Reading a nanobody interface on a PPM-type phosphatase domain

How can a binder cover exposed hydrocarbon while also satisfying the amides, charges and backbone groups around it? That is the problem at this largely helical site on a PPM-type phosphatase domain-containing protein from the Patescibacteria group. All structures and changes in binding here come from computation on modelled complexes, and none is measured.

Target sequence: MIKTEEILIKAPRNKNTICDIFLYEPGNIEETSLGSLYMVAEITSDEDSLHIINLLSSIIKREYYSLPHRGPIESLEAGLKKANQTLSEIASQGNLNWLGKIHFICAAINKEKDLFLTQTGSAQAWLCREGQMVNITKKMVPPAAKPHPAKTFQSVVSGTIGPTDKIIFGTPAIFEFFSLPGLKQIFSLPKTTMIADQINKILREEKKLPTLGALLRYNVKMCKKFNILLEKQKREHWLSLLFFYTLKTICYKPI

Starting nanobody: QVQLVESGGGSVQAGGSLRLSCAASGQTLYISSMGWFRQAPGKEREGVAALNIFRGKTYYADSVKGRFTVSLDNAKNTVYLQMNSLKPEDTALYYCAAIEKTPKGYLDPKDYKYWGQGTQVTVSA

Predicted starting complex, target first:
Amino acid sequence: MIKTEEILIKAPRNKNTICDIFLYEPGNIEETSLGSLYMVAEITSDEDSLHIINLLSSIIKREYYSLPHRGPIESLEAGLKKANQTLSEIASQGNLNWLGKIHFICAAINKEKDLFLTQTGSAQAWLCREGQMVNITKKMVPPAAKPHPAKTFQSVVSGTIGPTDKIIFGTPAIFEFFSLPGLKQIFSLPKTTMIADQINKILREEKKLPTLGALLRYNVKMCKKFNILLEKQKREHWLSLLFFYTLKTICYKPI
Amino acid sequence: QVQLVESGGGSVQAGGSLRLSCAASGQTLYISSMGWFRQAPGKEREGVAALNIFRGKTYYADSVKGRFTVSLDNAKNTVYLQMNSLKPEDTALYYCAAIEKTPKGYLDPKDYKYWGQGTQVTVSA
Repeated sequence: MIKTEEILIKAPRNKNTICDIFLYEPGNIEETSLGSLYMVAEITSDEDSLHIINLLSSIIKREYYSLPHRGPIESLEAGLKKANQTLSEIASQGNLNWLGKIHFICAAINKEKDLFLTQTGSAQAWLCREGQMVNITKKMVPPAAKPHPAKTFQSVVSGTIGPTDKIIFGTPAIFEFFSLPGLKQIFSLPKTTMIADQINKILREEKKLPTLGALLRYNVKMCKKFNILLEKQKREHWLSLLFFYTLKTICYKPI
Repeated sequence: QVQLVESGGGSVQAGGSLRLSCAASGQTLYISSMGWFRQAPGKEREGVAALNIFRGKTYYADSVKGRFTVSLDNAKNTVYLQMNSLKPEDTALYYCAAIEKTPKGYLDPKDYKYWGQGTQVTVSA
């Protein structure tokens, strides 16, 4: 069973910043093979550009589910292509105020626990596996690239999620707030609800919070017989997945 | 339900260095802050250095800024105090302390719940 926990802080003094979380499920049985979409987004811009993260989430969701026979990676790429086209059209009409100011992460996870993920800006995804924290988005952020109005989303990574994996998707502010040792200690808690409760407790103890968003996701353990078979296959994929995320990136470049 | 054990104390000449260790055991996953405190004979216990584990922020008394460094080893549940350029005024019994919440004063002994037994540091002129 899939469990998710949302963490969303809307600081009133950050009036030029919007952060939001978008979760989409298959709408019918034909869409079931495409799985779910998980999005965390932030934009800091003028008032006319703050709606852009909502627009992008809707465009990606609509295209992702539009052709259920299309595989998840092709459907994600198609959604990202339309998102890039829409942003390019906004730029061609004279609005460049959003350029370089979007932090967006989008993940598709199907029932087989395949992960397909894209990001732009400084949004991050971290995987906790066997007590180790891995930044699965680290190599997707080019160190010196200038933003281009037609190339907001540029790549997709893929891999397989193991039965005990915990994933956090987040805007930059949550990863600036928590230290890596702090996150590692929090993620050592046995349940996602305890992890979310601890994060919220620490946030409530702070008097001056920034606008931030994060989404926690993990699998609830199934019966032991099923978990044994899945663990053997996914232990081999865990080693491959770990190296695949760090060494092999499926590049998506809208032309 | 947290136990703290200090080590690394001893005698050193002025200008020397020591590294104190504080090993934490028990229910350590909820500890948010750890600190070093000291008590010289005839004086009240005072804060030396502290660390917020979840934020990664450090706090120092003015008398030790630039000379002492607090750090954390998560794998060992151990907090360190690196003490450089030691002065005779640093002679004291050094205590490790911890708490499960954000303290109001990171260097205030009243805000900490768990305490070690202390380790002696003696700095000779």

Numbering runs sequentially along each chain rather than following an antibody scheme. Every mutation is in the binder, and each variant is built on, and compared with, the best design so far.

Variant 1. What follows from p.Phe54Ile in CDR2 with p.Asp111Glu in CDR3? Prediction: The pair is computed to be unfavorable. Binder Phe54 lies against target Phe178, Gly182, Gln185, Ile186 and Ile202. Of these, isoleucine reaches only Phe178 and Ile202, though the backbone hydrogen bonds to target Ser179 survive. Binder Tyr30, Glu100 and Thr102 also lose contacts. Position 111 makes no lasting contact with either side chain, so thinner packing at 54 is the likelier cause, but it is not isolated.

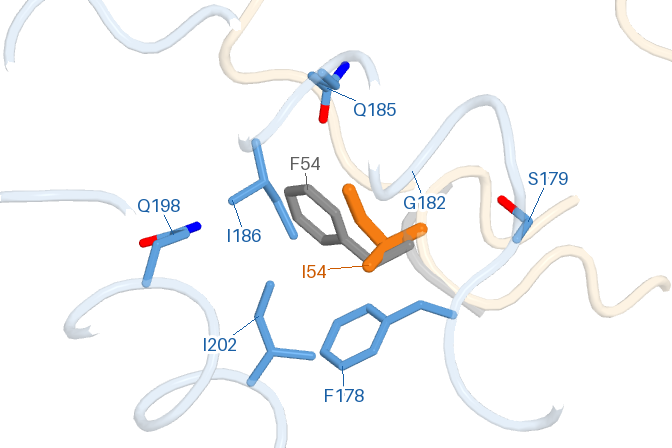
The p.Phe54Ile site, with the old side chain gray, the new one orange, and target residues including Phe178, Ile186 and Ile202 blue. Each close-up shows one of several predicted models, with close polar atoms joined by dashes; the text follows the consensus of the predictions, so the two can differ.

Variant 2. How does p.Arg55Trp in CDR2 fare? Prediction: It is expected to reduce affinity sharply. Binder Arg55 forms a salt bridge with target Glu206, rests against target Phe177 and hydrogen-bonds to that residue's backbone. With tryptophan, no reliable binding geometry emerges. A rigid, neutral ring probably cannot replace a flexible chain ending in a positive charge.

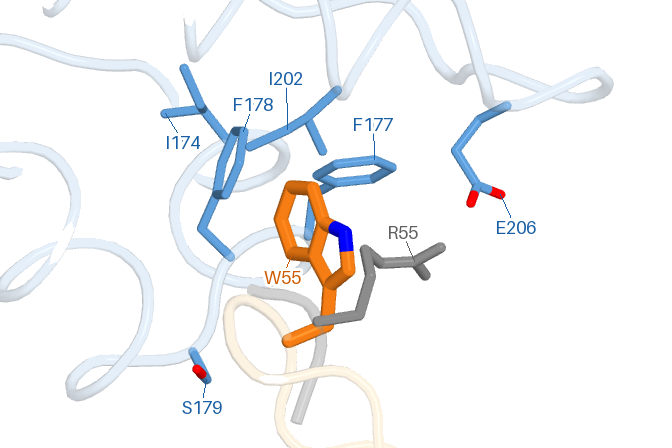
The p.Arg55Trp mutation laid onto the earlier pose, near target Phe177 and Glu206.

Variant 3. What about p.Ile53Trp in CDR2 with p.Asp111Glu? Prediction: This combination is computed to be strongly unfavorable. Binder Ile53 hydrogen-bonds through its backbone to target Ser179. Tryptophan instead packs against and hydrogen-bonds to target Gln185, while binder Ile31 loses its backbone bond to that glutamine. The bulky ring may displace existing interactions, although a contribution from Glu111, again without lasting contact, cannot be excluded.

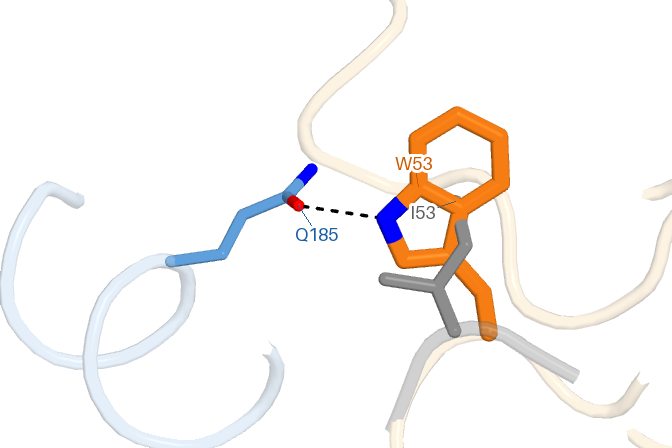
The p.Ile53Trp site beside target Gln185.

Variant 4. What does p.Tyr30Asn in CDR1 do? Prediction: Affinity is expected to fall. Binder Tyr30 packs against target Leu189 and Gln198, whereas asparagine only grazes these and Gln185. A short polar side chain seems poorly suited to covering the leucine.

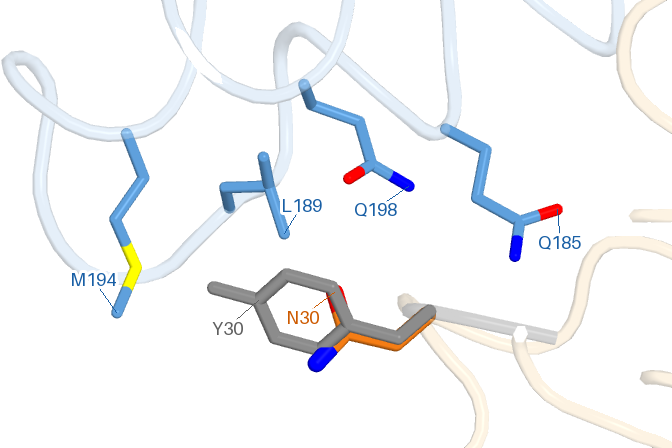
The p.Tyr30Asn site with target Gln185, Leu189 and Gln198.

Variant 5. What happens when p.Ile53Thr joins p.Lys101Phe and p.Thr102Asp in CDR3? Prediction: The set is computed to be highly unfavorable. Beforehand, binder Ile53 bonds to target Ser179, Lys101 brushes target Glu205, and Thr102 packs against and hydrogen-bonds to Glu205. Afterward, the complex cannot be placed with confidence. Aspartate might repel the glutamate, but the three effects cannot be separated.

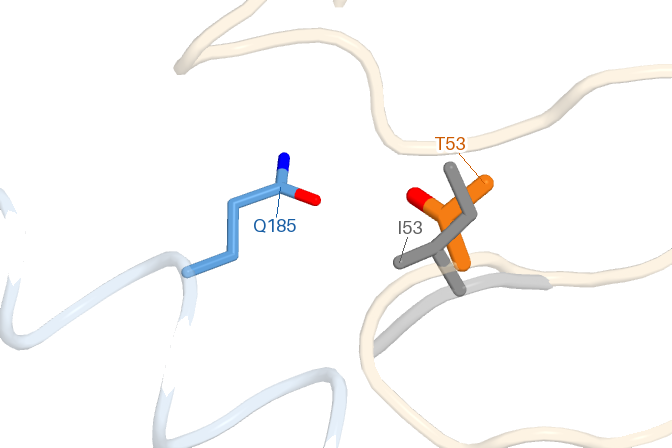
The p.Ile53Thr mutation laid onto the earlier pose, near target Gln185.

Variant 6. How do p.Tyr30Ile and p.Ser32Tyr in CDR1 fare with p.Ile53Trp? Prediction: A large loss of affinity is expected. Binder Tyr30 previously meets target Leu189 and Gln198, Ile53 bonds to target Ser179, and Ser32 has no stable partner. The variant has no dependable pose. Trp53, shared with variant 3, is a suspect, which leaves the merits of the CDR1 mutations open.

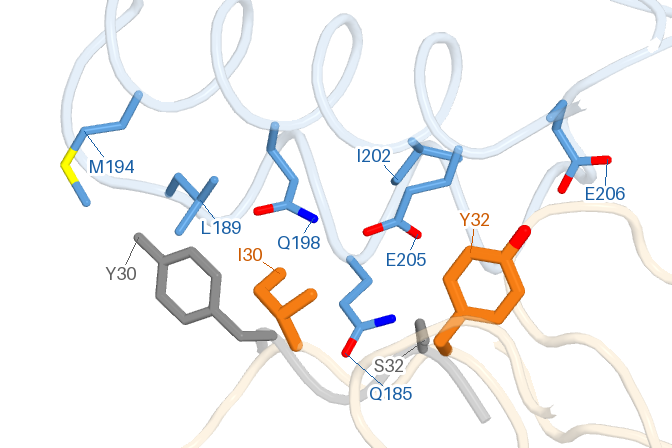
The p.Tyr30Ile and p.Ser32Tyr sites with target Leu189, Gln198, Ile202 and Glu205.

Variant 7. What is the effect of p.Ile53Val? Prediction: It is computed to be roughly neutral, and the starting design stays. Valine only skims target Ser179, Gly182 and Gln185. The backbone bond from position 53 to Ser179 disappears, as does binder Arg55's bond to target Phe177. The contacts do not explain why this costs so little, though valine does preserve a compact, branched, nonpolar shape.

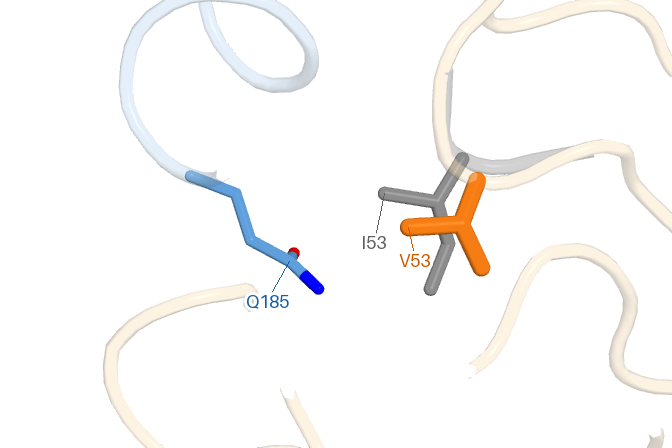
The p.Ile53Val site beside target Gln185.

Variant 8. What comes of p.Leu29Phe and p.Tyr30Arg in CDR1 with p.Arg55Lys? Prediction: Together they are expected to reduce affinity greatly. Binder Leu29 originally packs on target Ser188 and Leu189 and bonds through its backbone to Gln185. The mutations alter this residue, its packing neighbor Tyr30 and the salt-bridging Arg55 at once, and no trustworthy pose remains. Lysine keeps the charge but lacks arginine's broad hydrogen-bonding group, which is one possible cause among several.

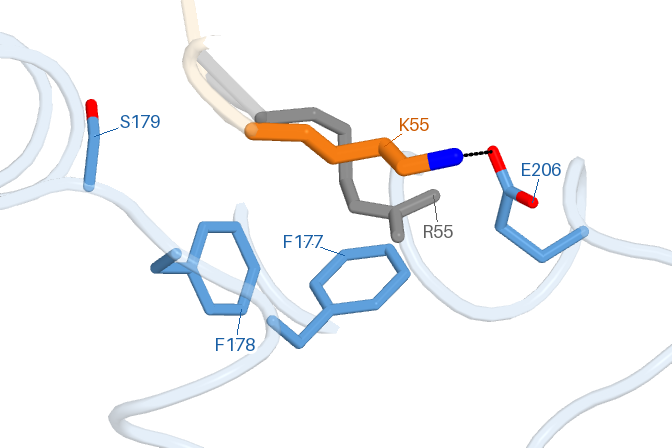
The p.Arg55Lys site with target Phe177 and Glu206.

Variant 9. How does the binder respond to p.Leu29Ile, p.Gly56Pro in CDR2 and p.Lys101Tyr? Prediction: The trio is computed to be very unfavorable. Binder Leu29 starts out against target Ser188 and Leu189, while Gly56 and Lys101 lightly touch target Ser179 and Glu205, respectively. The variant's placement is uncertain. Proline restricts the backbone and could distort CDR2, but it is not tested alone.

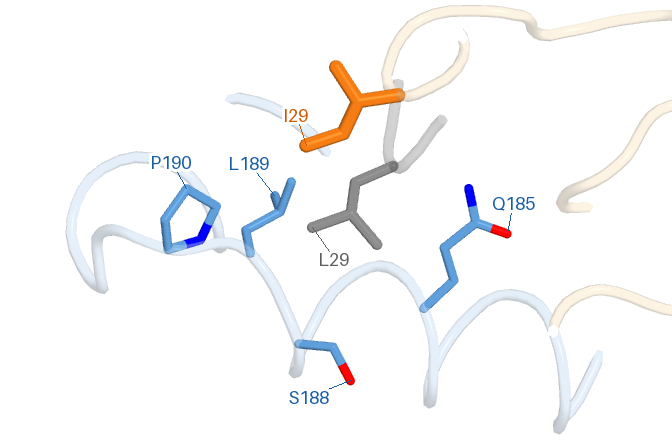
The p.Leu29Ile site with target Gln185, Ser188 and Leu189.

Variant 10. What results from combining p.Phe54Ile and p.Arg55Trp? Prediction: Affinity is expected to drop steeply. The binder gives up both the phenyl ring beside target Phe178 and the charge paired with target Glu206, and no credible pose is found. Trp55 does similar damage alone, so it may suffice to explain this.

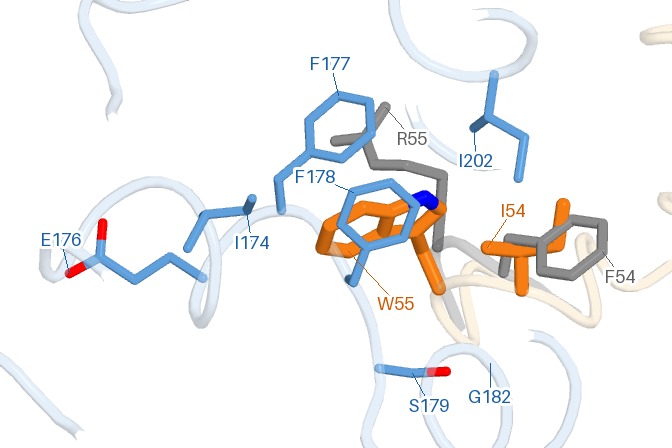
The p.Phe54Ile and p.Arg55Trp mutations laid onto the earlier pose, near target Phe177, Phe178 and Ile202.

Variant 11. What does p.Gly56Gln do on its own? Prediction: It is computed to be severely unfavorable. Binder Gly56 makes only glancing contact with target Ser179, yet glutamine leaves the binding geometry unresolved. The loop may need glycine's backbone freedom or lack room for a side chain, either of which would also fit the proline in variant 9.

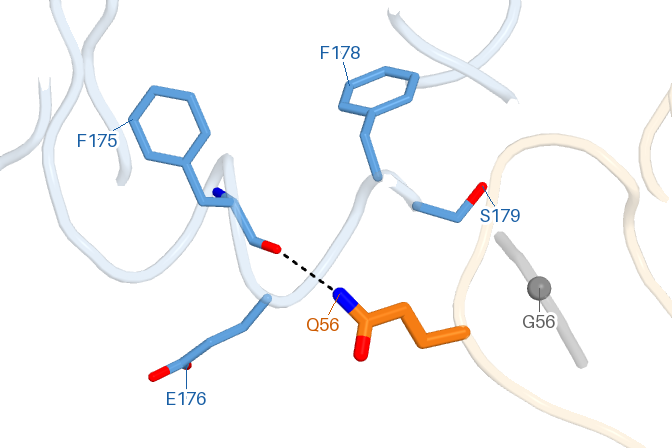
The p.Gly56Gln site with target Phe175, Glu176, Phe178 and Ser179.

Variant 12. How does p.Tyr30Ile fare alongside p.Phe54Ile? Prediction: The pair is expected to enhance affinity, and both mutations are carried forward. Where binder Tyr30 meets target Leu189 and Gln198, Ile30 packs against Gln185, Ile186 and Leu189. Binder Ile54 retains target Phe178, Gly182 and Ile202, along with the Ser179 hydrogen bonds. Framework Leu72 gains contact with target Pro181, while binder Thr28 and Leu29 lose their backbone bonds to Gln185 and Leu29 leaves Ser188. Ile30 covers the very residues that position 54 vacates, Gln185 and Ile186, so complementary packing may explain the contrast with variant 1.

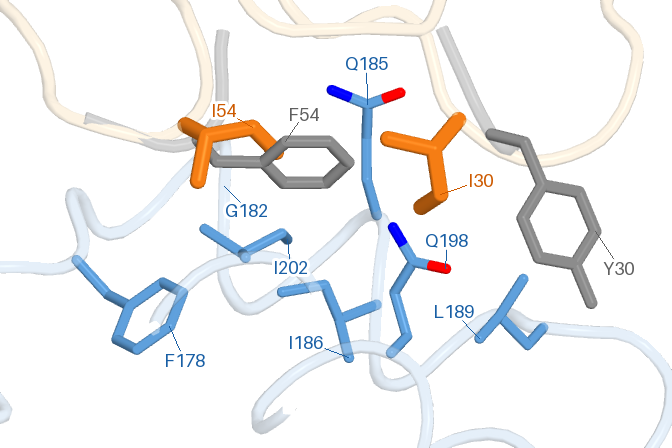
The p.Tyr30Ile and p.Phe54Ile sites with target Phe178, Gln185, Ile186, Leu189 and Ile202.

Variant 13. What is the effect of p.Leu107Phe in CDR3? Prediction: The mutation is computed to be favorable and joins the best design so far. Neither side chain holds a contact with the target, so the interface offers no explanation. An effect on the loop's own packing is conceivable.

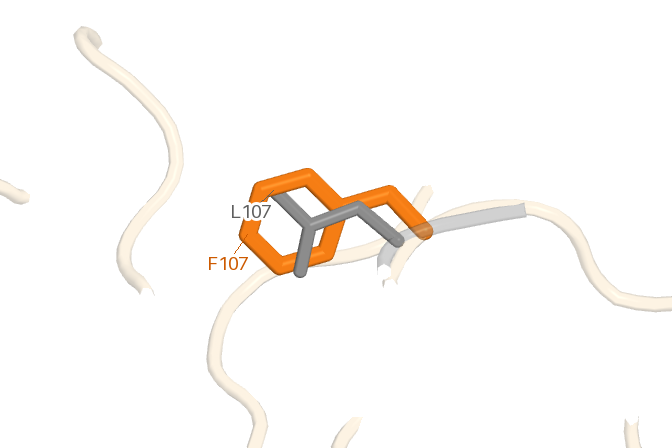
The p.Leu107Phe site, with no target residue near enough to draw.

Variant 14. What follows from p.Ser32Tyr with p.Glu100Asp and p.Thr102Asn in CDR3? Prediction: Enhanced affinity is expected, and all three are kept. Unlike serine, binder Tyr32 reaches the target, packing on Ile202 and hydrogen-bonding to Gln198 and Glu205. Binder Asn102 packs against Glu205 in place of threonine's hydrogen bond, position 100 has no lasting contact before or after, and Ile54 loses target Gly182. Tyrosine's ring and hydroxyl suit this mixed surface and plausibly drive the gain, although no variant isolates them.

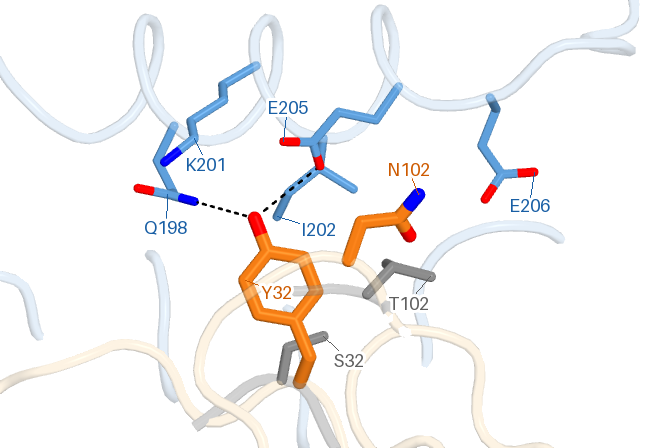
The p.Ser32Tyr and p.Thr102Asn sites with target Gln198, Ile202 and Glu205.

Variant 14 is the best design overall, computed to be far more favorable than the start, with a confidently modelled interface.

Final nanobody: QVQLVESGGGSVQAGGSLRLSCAASGQTLIIYSMGWFRQAPGKEREGVAALNIIRGKTYYADSVKGRFTVSLDNAKNTVYLQMNSLKPEDTALYYCAAIDKNPKGYFDPKDYKYWGQGTQVTVSA

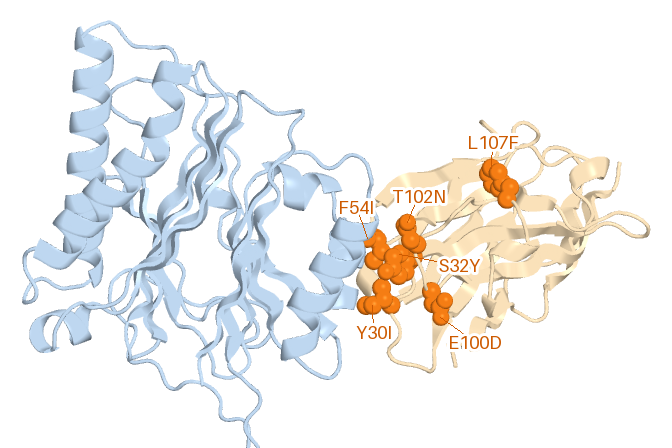
The final complex, with the target pale blue, the binder pale orange and side chains that differ from the start as orange spheres.

What does this target want? The predictions favor branched nonpolar side chains at binder positions 30 and 54, introduced together, covering target Ile186 and Leu189 on one side and Phe178 and Ile202 on the other. They favor Arg55 against target Phe177 and Glu206 and, as part of a set, Tyr32 reaching Gln198, Ile202 and Glu205. Backbone hydrogen bonds from binder positions 53 and 54 to target Ser179, and from 31 to Gln185, persist in the final design. Position 53 suits isoleucine or valine, position 56 glycine, and position 107 phenylalanine, despite its lack of contact. The predictions argue against Asn30, Trp55 and Gln56 and, with less certainty because other mutations accompany them, against Trp53, Pro56 and an acid at 102 facing target Glu205.